# Editing a minibinder against a DUF5615 family PIN-like protein

The target, from Haloarculaceae: MTVRFLLDENMEPQVRHKLDAYGYDVEHVGDVAELDLGTTDDQIVRYSAREERVILTYDDDFITDHDHDAYHCAIYFVDQDFSGREVAEIVHKMASTYPESEFRGLEFGSKDWL

The starting 88-residue binder: GLSEEEKFRPRARIMRAVARRVLRLPVVIDILRALKAGKDSKKAERLINELKEMAEKEKNPYIKAFMEMLVKTFDKRLKRMKEKLRRQ

Here is the predicted structure of the unmutated complex.
């Protein structure tokens, strides 16, 4: 099973482009028909759980405002100065190291993957 | 695919396990909530100091390093919060 991604509003387009180039199934919230331009975190959480997509986010609302089992998985990138290329590289290395079944709950996008 | 060297990253694997544990600590969640609320910098500062004390007592160097990274990040956010409150 290959990991499938959902990028929140704040993820740079470069992250999607790089993950697409690696061959992942990637969606951005802005391009999902049922998610509107003012999409809330609740809507993203429910979509993640239903579609079994790993959320990529800088937003700590997924830590503080939701049970970590309410979404399929969220990879959180804390106040680190990553380029979009670096974010995609971290995610790719994680997804190449662990099977899809390991991507549940809250995960951390660590610079140690670079 | 990744090379064998790239797949075998012991520090990254360790820090994944560490992050899963530390980001779920009540003190960490409470700090994040206090910083997001943006209303009580003294409360946020007390909670950050609690995490700092935990890091000082922590014997596992990987857990300690991750906690110290969070403290630095939270101190930056606290500085921004204090600046915002001063302007009000």
């Amino acid at each position: 099973m290959t990991v499938r991604f959902l990028l929140d509003e704040n993820m740079e387009p470069q992250v999607r482009h790089k993950l697409d180039a690696y061959g992942y199934d990637v969606e951005h919230v802005g391009d999902v028909a049922e998610l509107d331009l003012g999409t809330t975190d609740d809507q993203i959480v429910r979509y993640s759980a239903r579609e079994e997509r790993v959320i990529l986010t800088y937003d700590d609302d997924f830590i503080t405002d939701h049970d970590h089992d309410a979404y399929h998985c969220a990879i959180y990138f804390v106040d680190q100065d990553f380029s979009g290329r670096e974010v995609a590289e971290i995610v790719h290395k994680m997804a190449s190291t662990y099977p899809e079944s390991e991507f549940r709950g809250l995960e951390f996008g660590s610079k140690d993957w670079l | 695919g990744l090379s064998e060297e790239e797949k075998f990253r012991p520090r990254a694997r360790i820090m994944r396990a560490v992050a899963r544990r530390v980001l779920r600590l009540p003190v960490v969640i409470d700090i994040l909530r206090a910083l997001k609320a943006g209303k009580d910098s003294k409360k946020a500062e007390r909670l950050i100091n609690e995490l700092k004390e935990m890091a000082e007592k922590e014997k596992n160097p990987y857990i300690k390093a991750f906690m110290e990274m969070l403290v630095k990040t939270f101190d930056k956010r606290l500085k921004r919060m204090k600046e915002k409150l001063r302007r009000q």

The target site combines an exposed hydrophobic patch (Ile63, Leu106, Phe108) with acidic residues, including Asp60, Glu102 and Glu107. Binder helices 1, 2 and 4 lie against it. Every structure and binding outcome here comes from computation, not experiment. Each design is compared with the parent sequence, the best so far.

## Arg16→His + Ala19→Thr + Arg20→Asn + Arg24→Tyr

Would these edits upgrade binding? No, a large downgrade is predicted. All four helix 1 positions lose steady contact and the pose shifts. Losing the Arg16 and Arg20 salt bridges to target Glu102 and Glu107 plausibly contributes.

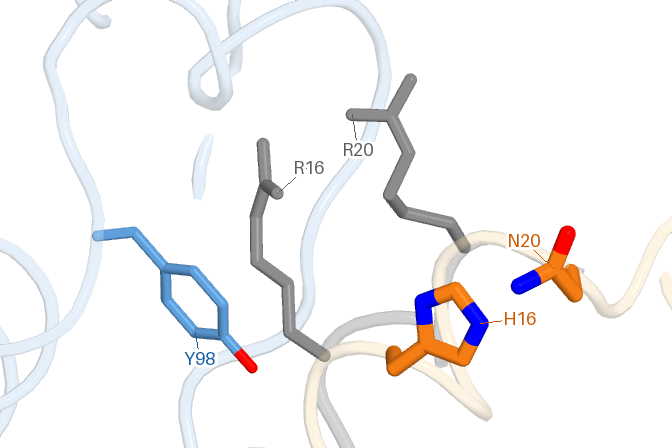
Arg16→His and Arg20→Asn near target Tyr98, the old binder overlaid on the new pose, with old side chains gray, new ones orange and target residues blue. Each close-up shows one of several predicted models, with close polar atoms joined by dashes; the text follows the consensus of the predictions, so the two can differ.

## Thr73→Val

Does this variant hold the target differently? Yes, it is predicted to hold on better. On helix 4, threonine only grazes target Val78, whereas valine packs against Val78 and Asp79. Replacing a hydroxyl with a methyl probably suits that nonpolar neighbor. This design becomes the parent sequence.

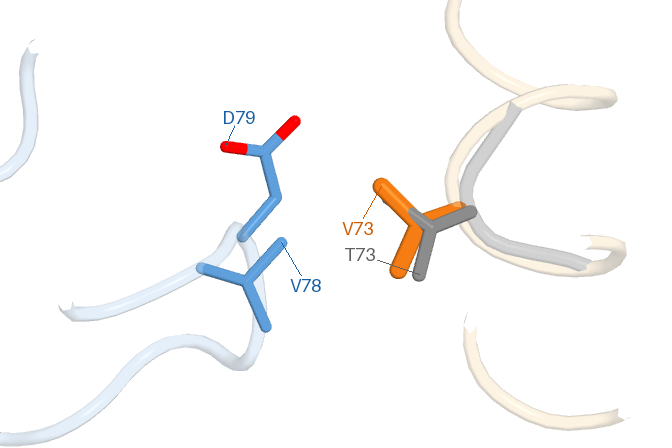
Thr73→Val beside target Val78 and Asp79.

## Glu5→Tyr + Glu6→Tyr + Ala12→Met + Arg16→Leu

What happens to affinity? Predicted affinity falls sharply, and no reliable pose emerges. Leucine cannot reproduce Arg16's salt bridges, and methionine may crowd the spot where Ala12 meets target Trp113.

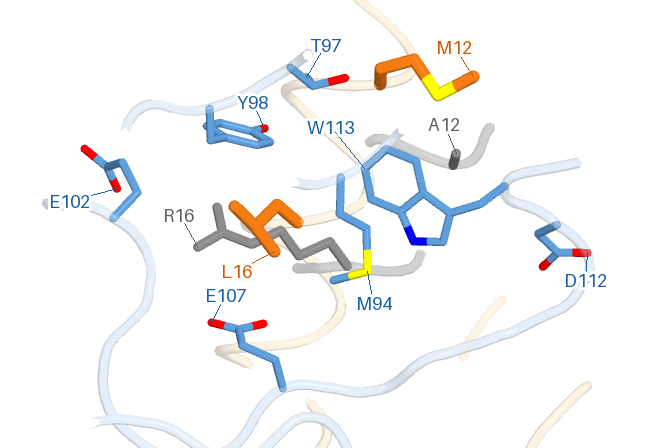
Arg16→Leu and Ala12→Met near target Tyr98, Glu102, Glu107 and Trp113.

## Met15→Glu + Leu23→Phe + Leu25→Asp + Tyr62→His

What should we predict for target engagement? Probably stronger engagement. On helix 1, Phe23 keeps leucine's contacts with target Leu106 and Phe108 and adds Ile63, Tyr76 and Val78, apparently filling the hydrophobic patch better. Where methionine made only glancing contact, Glu15 packs against target Phe108 and hydrogen-bonds to Ser110, despite the like charge of Asp112 nearby. Binder positions 25 and 62 make no steady contact. No edit can claim the gain alone, and all four enter the parent sequence.

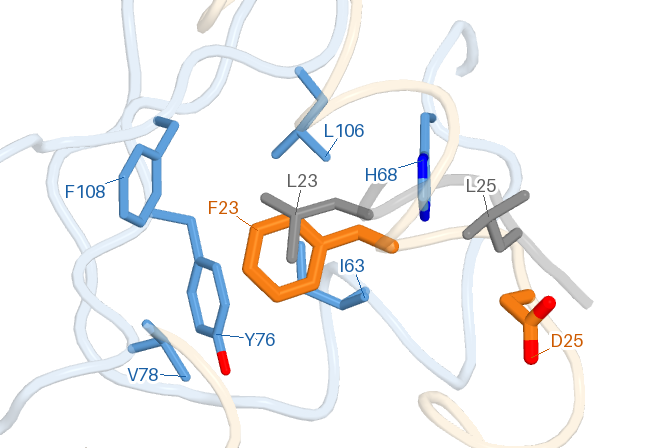
Leu23→Phe and Leu25→Asp, with target Ile63, Tyr76, Val78, Leu106 and Phe108.

## Glu15→Arg + Arg16→Val + Phe66→Tyr + Lys76→Leu

Is binding gained or reduced? Greatly reduced in the prediction, with no dependable pose. The edits remove charges that pair binder Arg16 with target Glu102 and Glu107, and binder Lys76 with target Asp79 and Asp81. They also alter two residues touching target Phe108, so the cause is ambiguous.

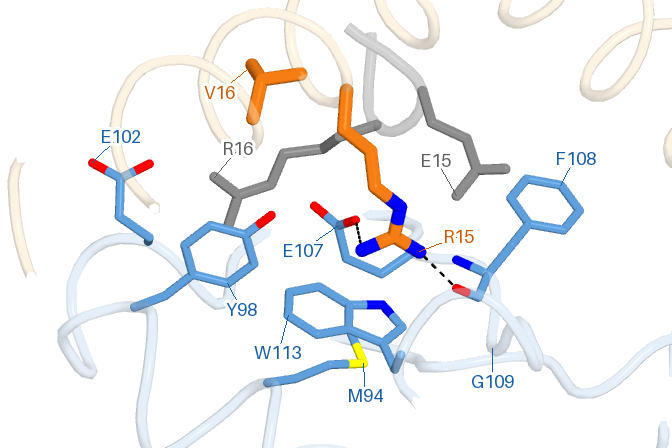
Glu15→Arg and Arg16→Val near target Glu102, Glu107 and Phe108.

## Arg13→Tyr

Would this swap be an upgrade? No, the prediction is more of a wash. Tyrosine still packs against target Tyr98 and trades the Glu102 salt bridge for a hydrogen bond and packing, apparently an even exchange. The parent sequence stays.

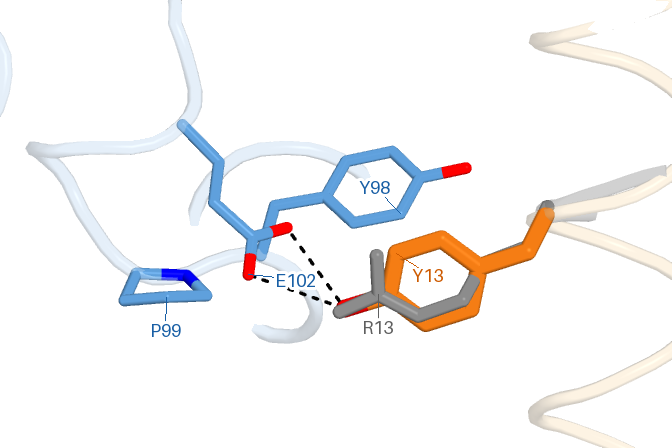
Arg13→Tyr beside target Tyr98, Pro99 and Glu102.

## Phe8→Leu + Arg9→Leu + Arg16→Gln + Ser41→Ala

Does the binder's hold change? Not really, as modelled. Gln16 gives up arginine's salt bridges but hydrogen-bonds to the target's Phe108 backbone. Leu8 and Leu9 gain packing against target Trp113 and Tyr98 respectively, which may compensate. Ala41 stays off the interface.

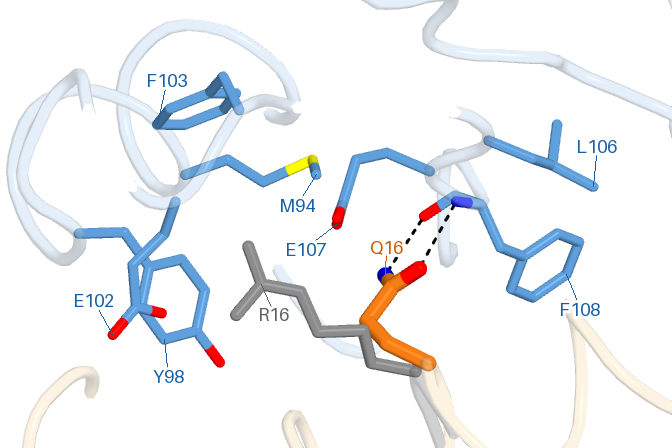
Arg16→Gln among target Tyr98, Glu102, Glu107 and Phe108.

## Arg77→Lys

What does this do to affinity? Computed affinity falls steeply. From helix 4, arginine forms a salt bridge with target Asp60, hydrogen-bonds to the Val78 backbone and packs against Gln80. Lysine merely brushes Val78. Since the charge is unchanged, arginine's reach and multiple hydrogen-bond donors probably matter.

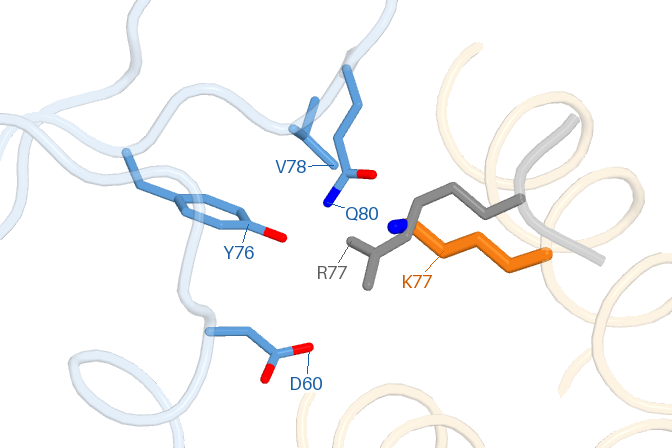
Arg77→Lys with target Asp60, Tyr76, Val78 and Gln80.

## Glu5→Lys + Glu15→Met + Lys36→Arg + Arg80→Lys

What is the forecast for engagement? Probably much weaker. Arg36, on helix 2, reaches target Asp60, Asp61 and Asp65, where lysine paired with Asp59 and Asp61. But Met15 loses target Ser110 and Phe108, and Lys80 loses Asp81. New salt bridges in one place do not guarantee a better interface.

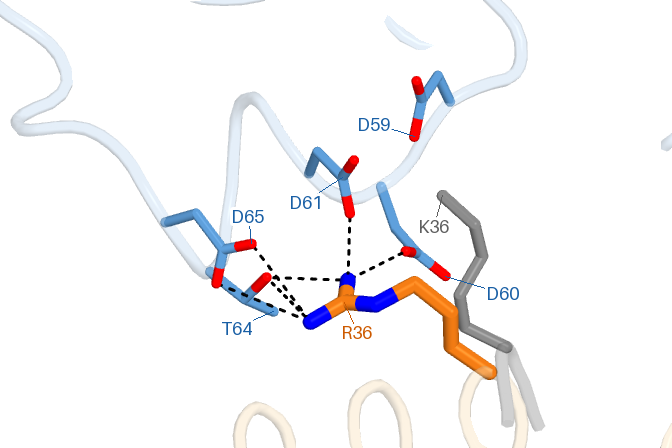
Lys36→Arg near target Asp59, Asp60, Asp61, Thr64 and Asp65.

## Arg13→Tyr + Arg24→Lys + Ile31→Leu + Val73→Ile

Is binding gained or reduced here? Neither; predicted binding is about the same. Tyr13 again hydrogen-bonds to target Glu102, Lys24 keeps the contact with His68, and Ile73 packs much as valine does. Leu31 makes no steady contact.

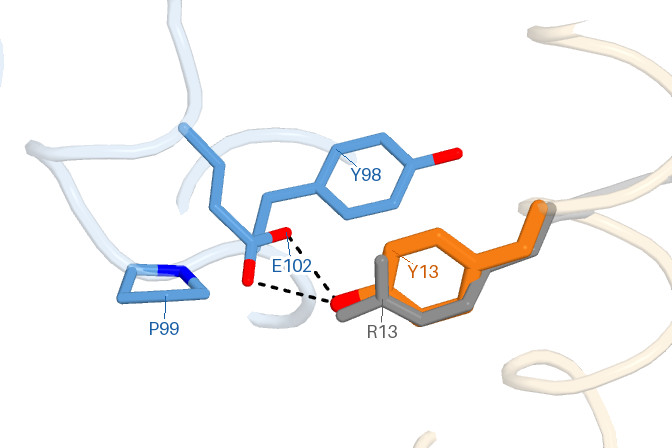
Arg13→Tyr beside target Tyr98, Pro99 and Glu102.

## Phe23→Tyr + Lys36→Gln + Leu70→Lys + Val73→Pro

Suppose these go in: is that an upgrade? No, a major predicted downgrade, leaving the pose uncertain. Tyr23 brings a hydroxyl to the hydrophobic patch, Lys70 puts charge where leucine met target Val78, Gln36 cannot form salt bridges, and Pro73 may distort helix 4. Any could contribute.

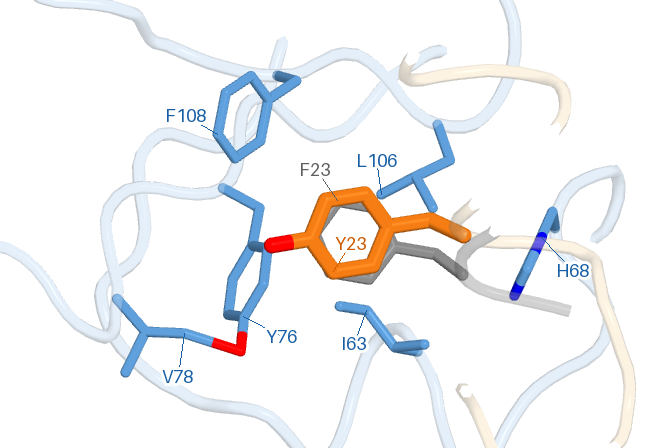
Phe23→Tyr with target Ile63, Tyr76, Val78, Leu106 and Phe108.

## Arg9→Leu

Does this variant hold on differently? Not appreciably, by prediction. Arginine only skims the target around Thr97 and Tyr98, while leucine packs against Thr97. This edge of helix 1 seems to contribute little.

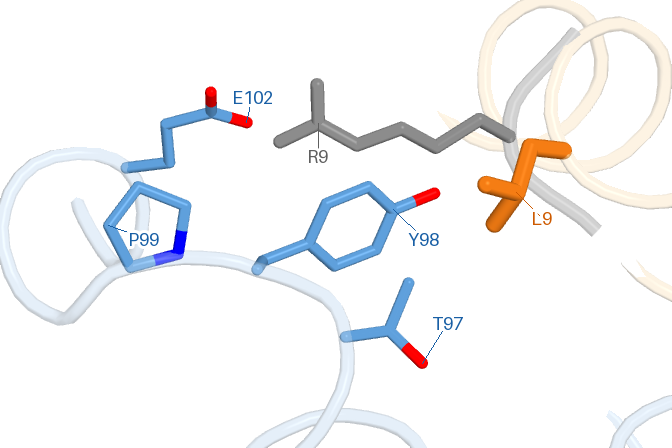
Arg9→Leu near target Thr97, Tyr98, Pro99 and Glu102.

## Arg16→Met + Arg20→Tyr + Leu32→Ile + Arg77→Asn

How does affinity respond? It is expected to plummet, and no trustworthy pose is found. Three arginines that paired with target Glu102, Glu107 and Asp60 disappear together, a likelier cause than the modest change at binder position 32.

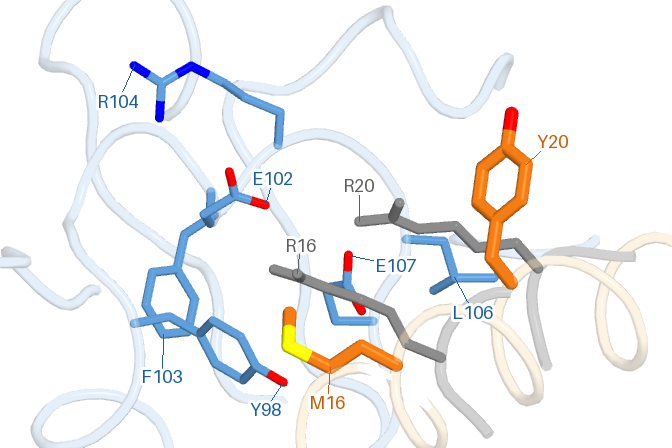
Arg16→Met and Arg20→Tyr near target Glu102, Arg104, Leu106 and Glu107.

## Lys52→Arg

What would you predict for engagement? Probably no change. Neither side chain at this helix 3 position makes steady contact with the target.

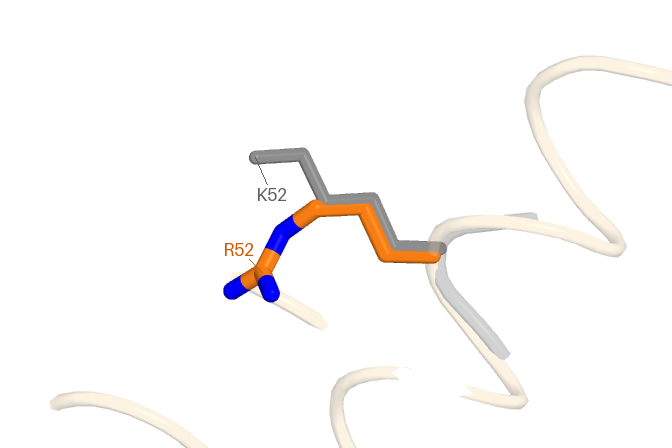
Lys52→Arg, with no target residue close enough to draw.

## Arg80→Lys

Is binding gained or reduced with this edit? Neither, in the computed result. Lysine preserves the salt bridge to target Asp81, so positive charge seems sufficient here, unlike at binder position 77.

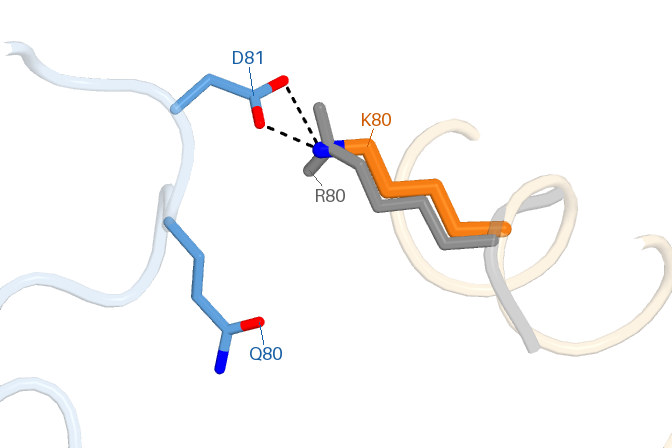
Arg80→Lys beside target Gln80 and Asp81.

## Glu15→Ile

Would this be an upgrade for binding? No, a predicted downgrade. Isoleucine removes the like-charge pairing with target Asp112, but cannot hydrogen-bond to Ser110 and only grazes Phe108. Glutamate's contacts appear to outweigh the repulsion.

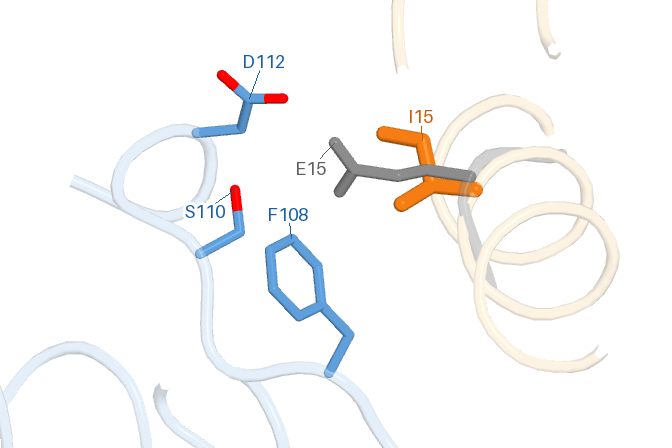
Glu15→Ile near target Phe108, Ser110 and Asp112.

## Arg9→Leu + Arg16→Gln + Phe23→Leu + Arg80→Lys

Does the hold on the target change? Yes, the modelled binder loses much of its hold. Leu23 retains only target Leu106 from phenylalanine's broad footprint, and the salt bridges from binder positions 16 and 80 vanish. The other three edits were tolerated in earlier designs, so suspicion falls on Phe23→Leu, though the combination may matter.

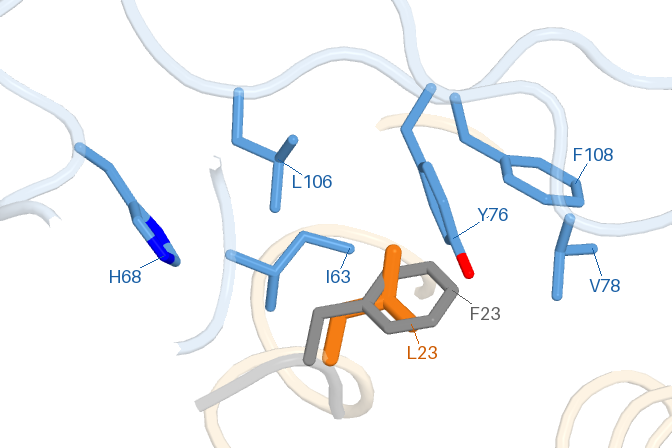
Phe23→Leu with target Ile63, Tyr76, Val78, Leu106 and Phe108.

## Phe8→Met + Arg13→Tyr + Arg16→Asn + Arg20→Lys

What becomes of affinity? Predicted affinity drops heavily. The short Asn16 makes only faint contacts. Lys20 keeps the salt bridge to target Glu107 but loses the backbone hydrogen bonds to Arg104 and Leu106. Binder residues 23, 70 and 73 also lose target Val78, suggesting the disturbance spreads.

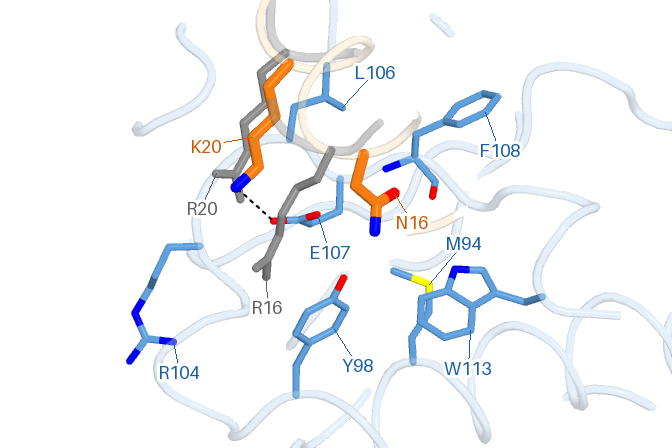
Arg20→Lys and Arg16→Asn near target Tyr98, Arg104, Leu106 and Glu107.

## The resulting design

The best design carries Met15→Glu + Leu23→Phe + Leu25→Asp + Tyr62→His + Thr73→Val. Its interface is confidently modelled, and it is predicted to bind far better than the starting binder.

Its sequence: GLSEEEKFRPRARIERAVARRVFRDPVVIDILRALKAGKDSKKAERLINELKEMAEKEKNPHIKAFMEMLVKVFDKRLKRMKEKLRRQ

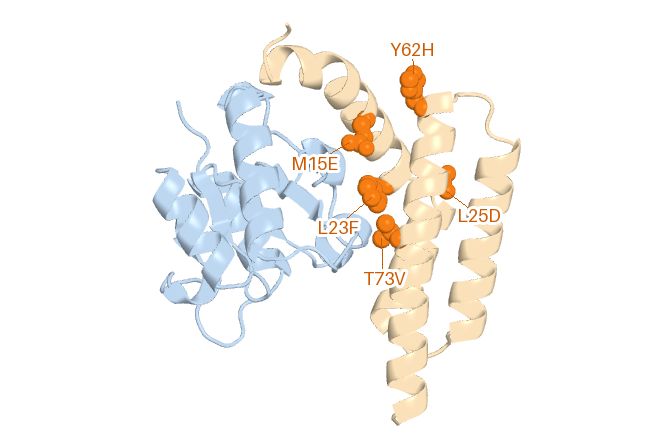
The final complex, target pale blue and binder pale orange, with side chains that differ from the start as orange spheres.

## What this target wants

The predictions favor a hydrophobic center, with binder Phe23 spanning the patch from target Ile63 to Phe108, and valine or isoleucine at binder position 73 against target Val78. At position 15 they favor glutamate, which reaches target Ser110.

Around that center, they favor positive side chains facing the target's acids. Binder position 77 needs arginine, while position 80 also accepts lysine. Arg16 and Arg20 look worth keeping, although neither was edited alone and Gln16 is tolerated in one combination. Binder positions 9, 13 and 52 allow some freedom.

The predictions argue against stripping several arginines from the interface, shrinking Phe23, making position 15 hydrophobic, or assuming that lysine can always replace arginine.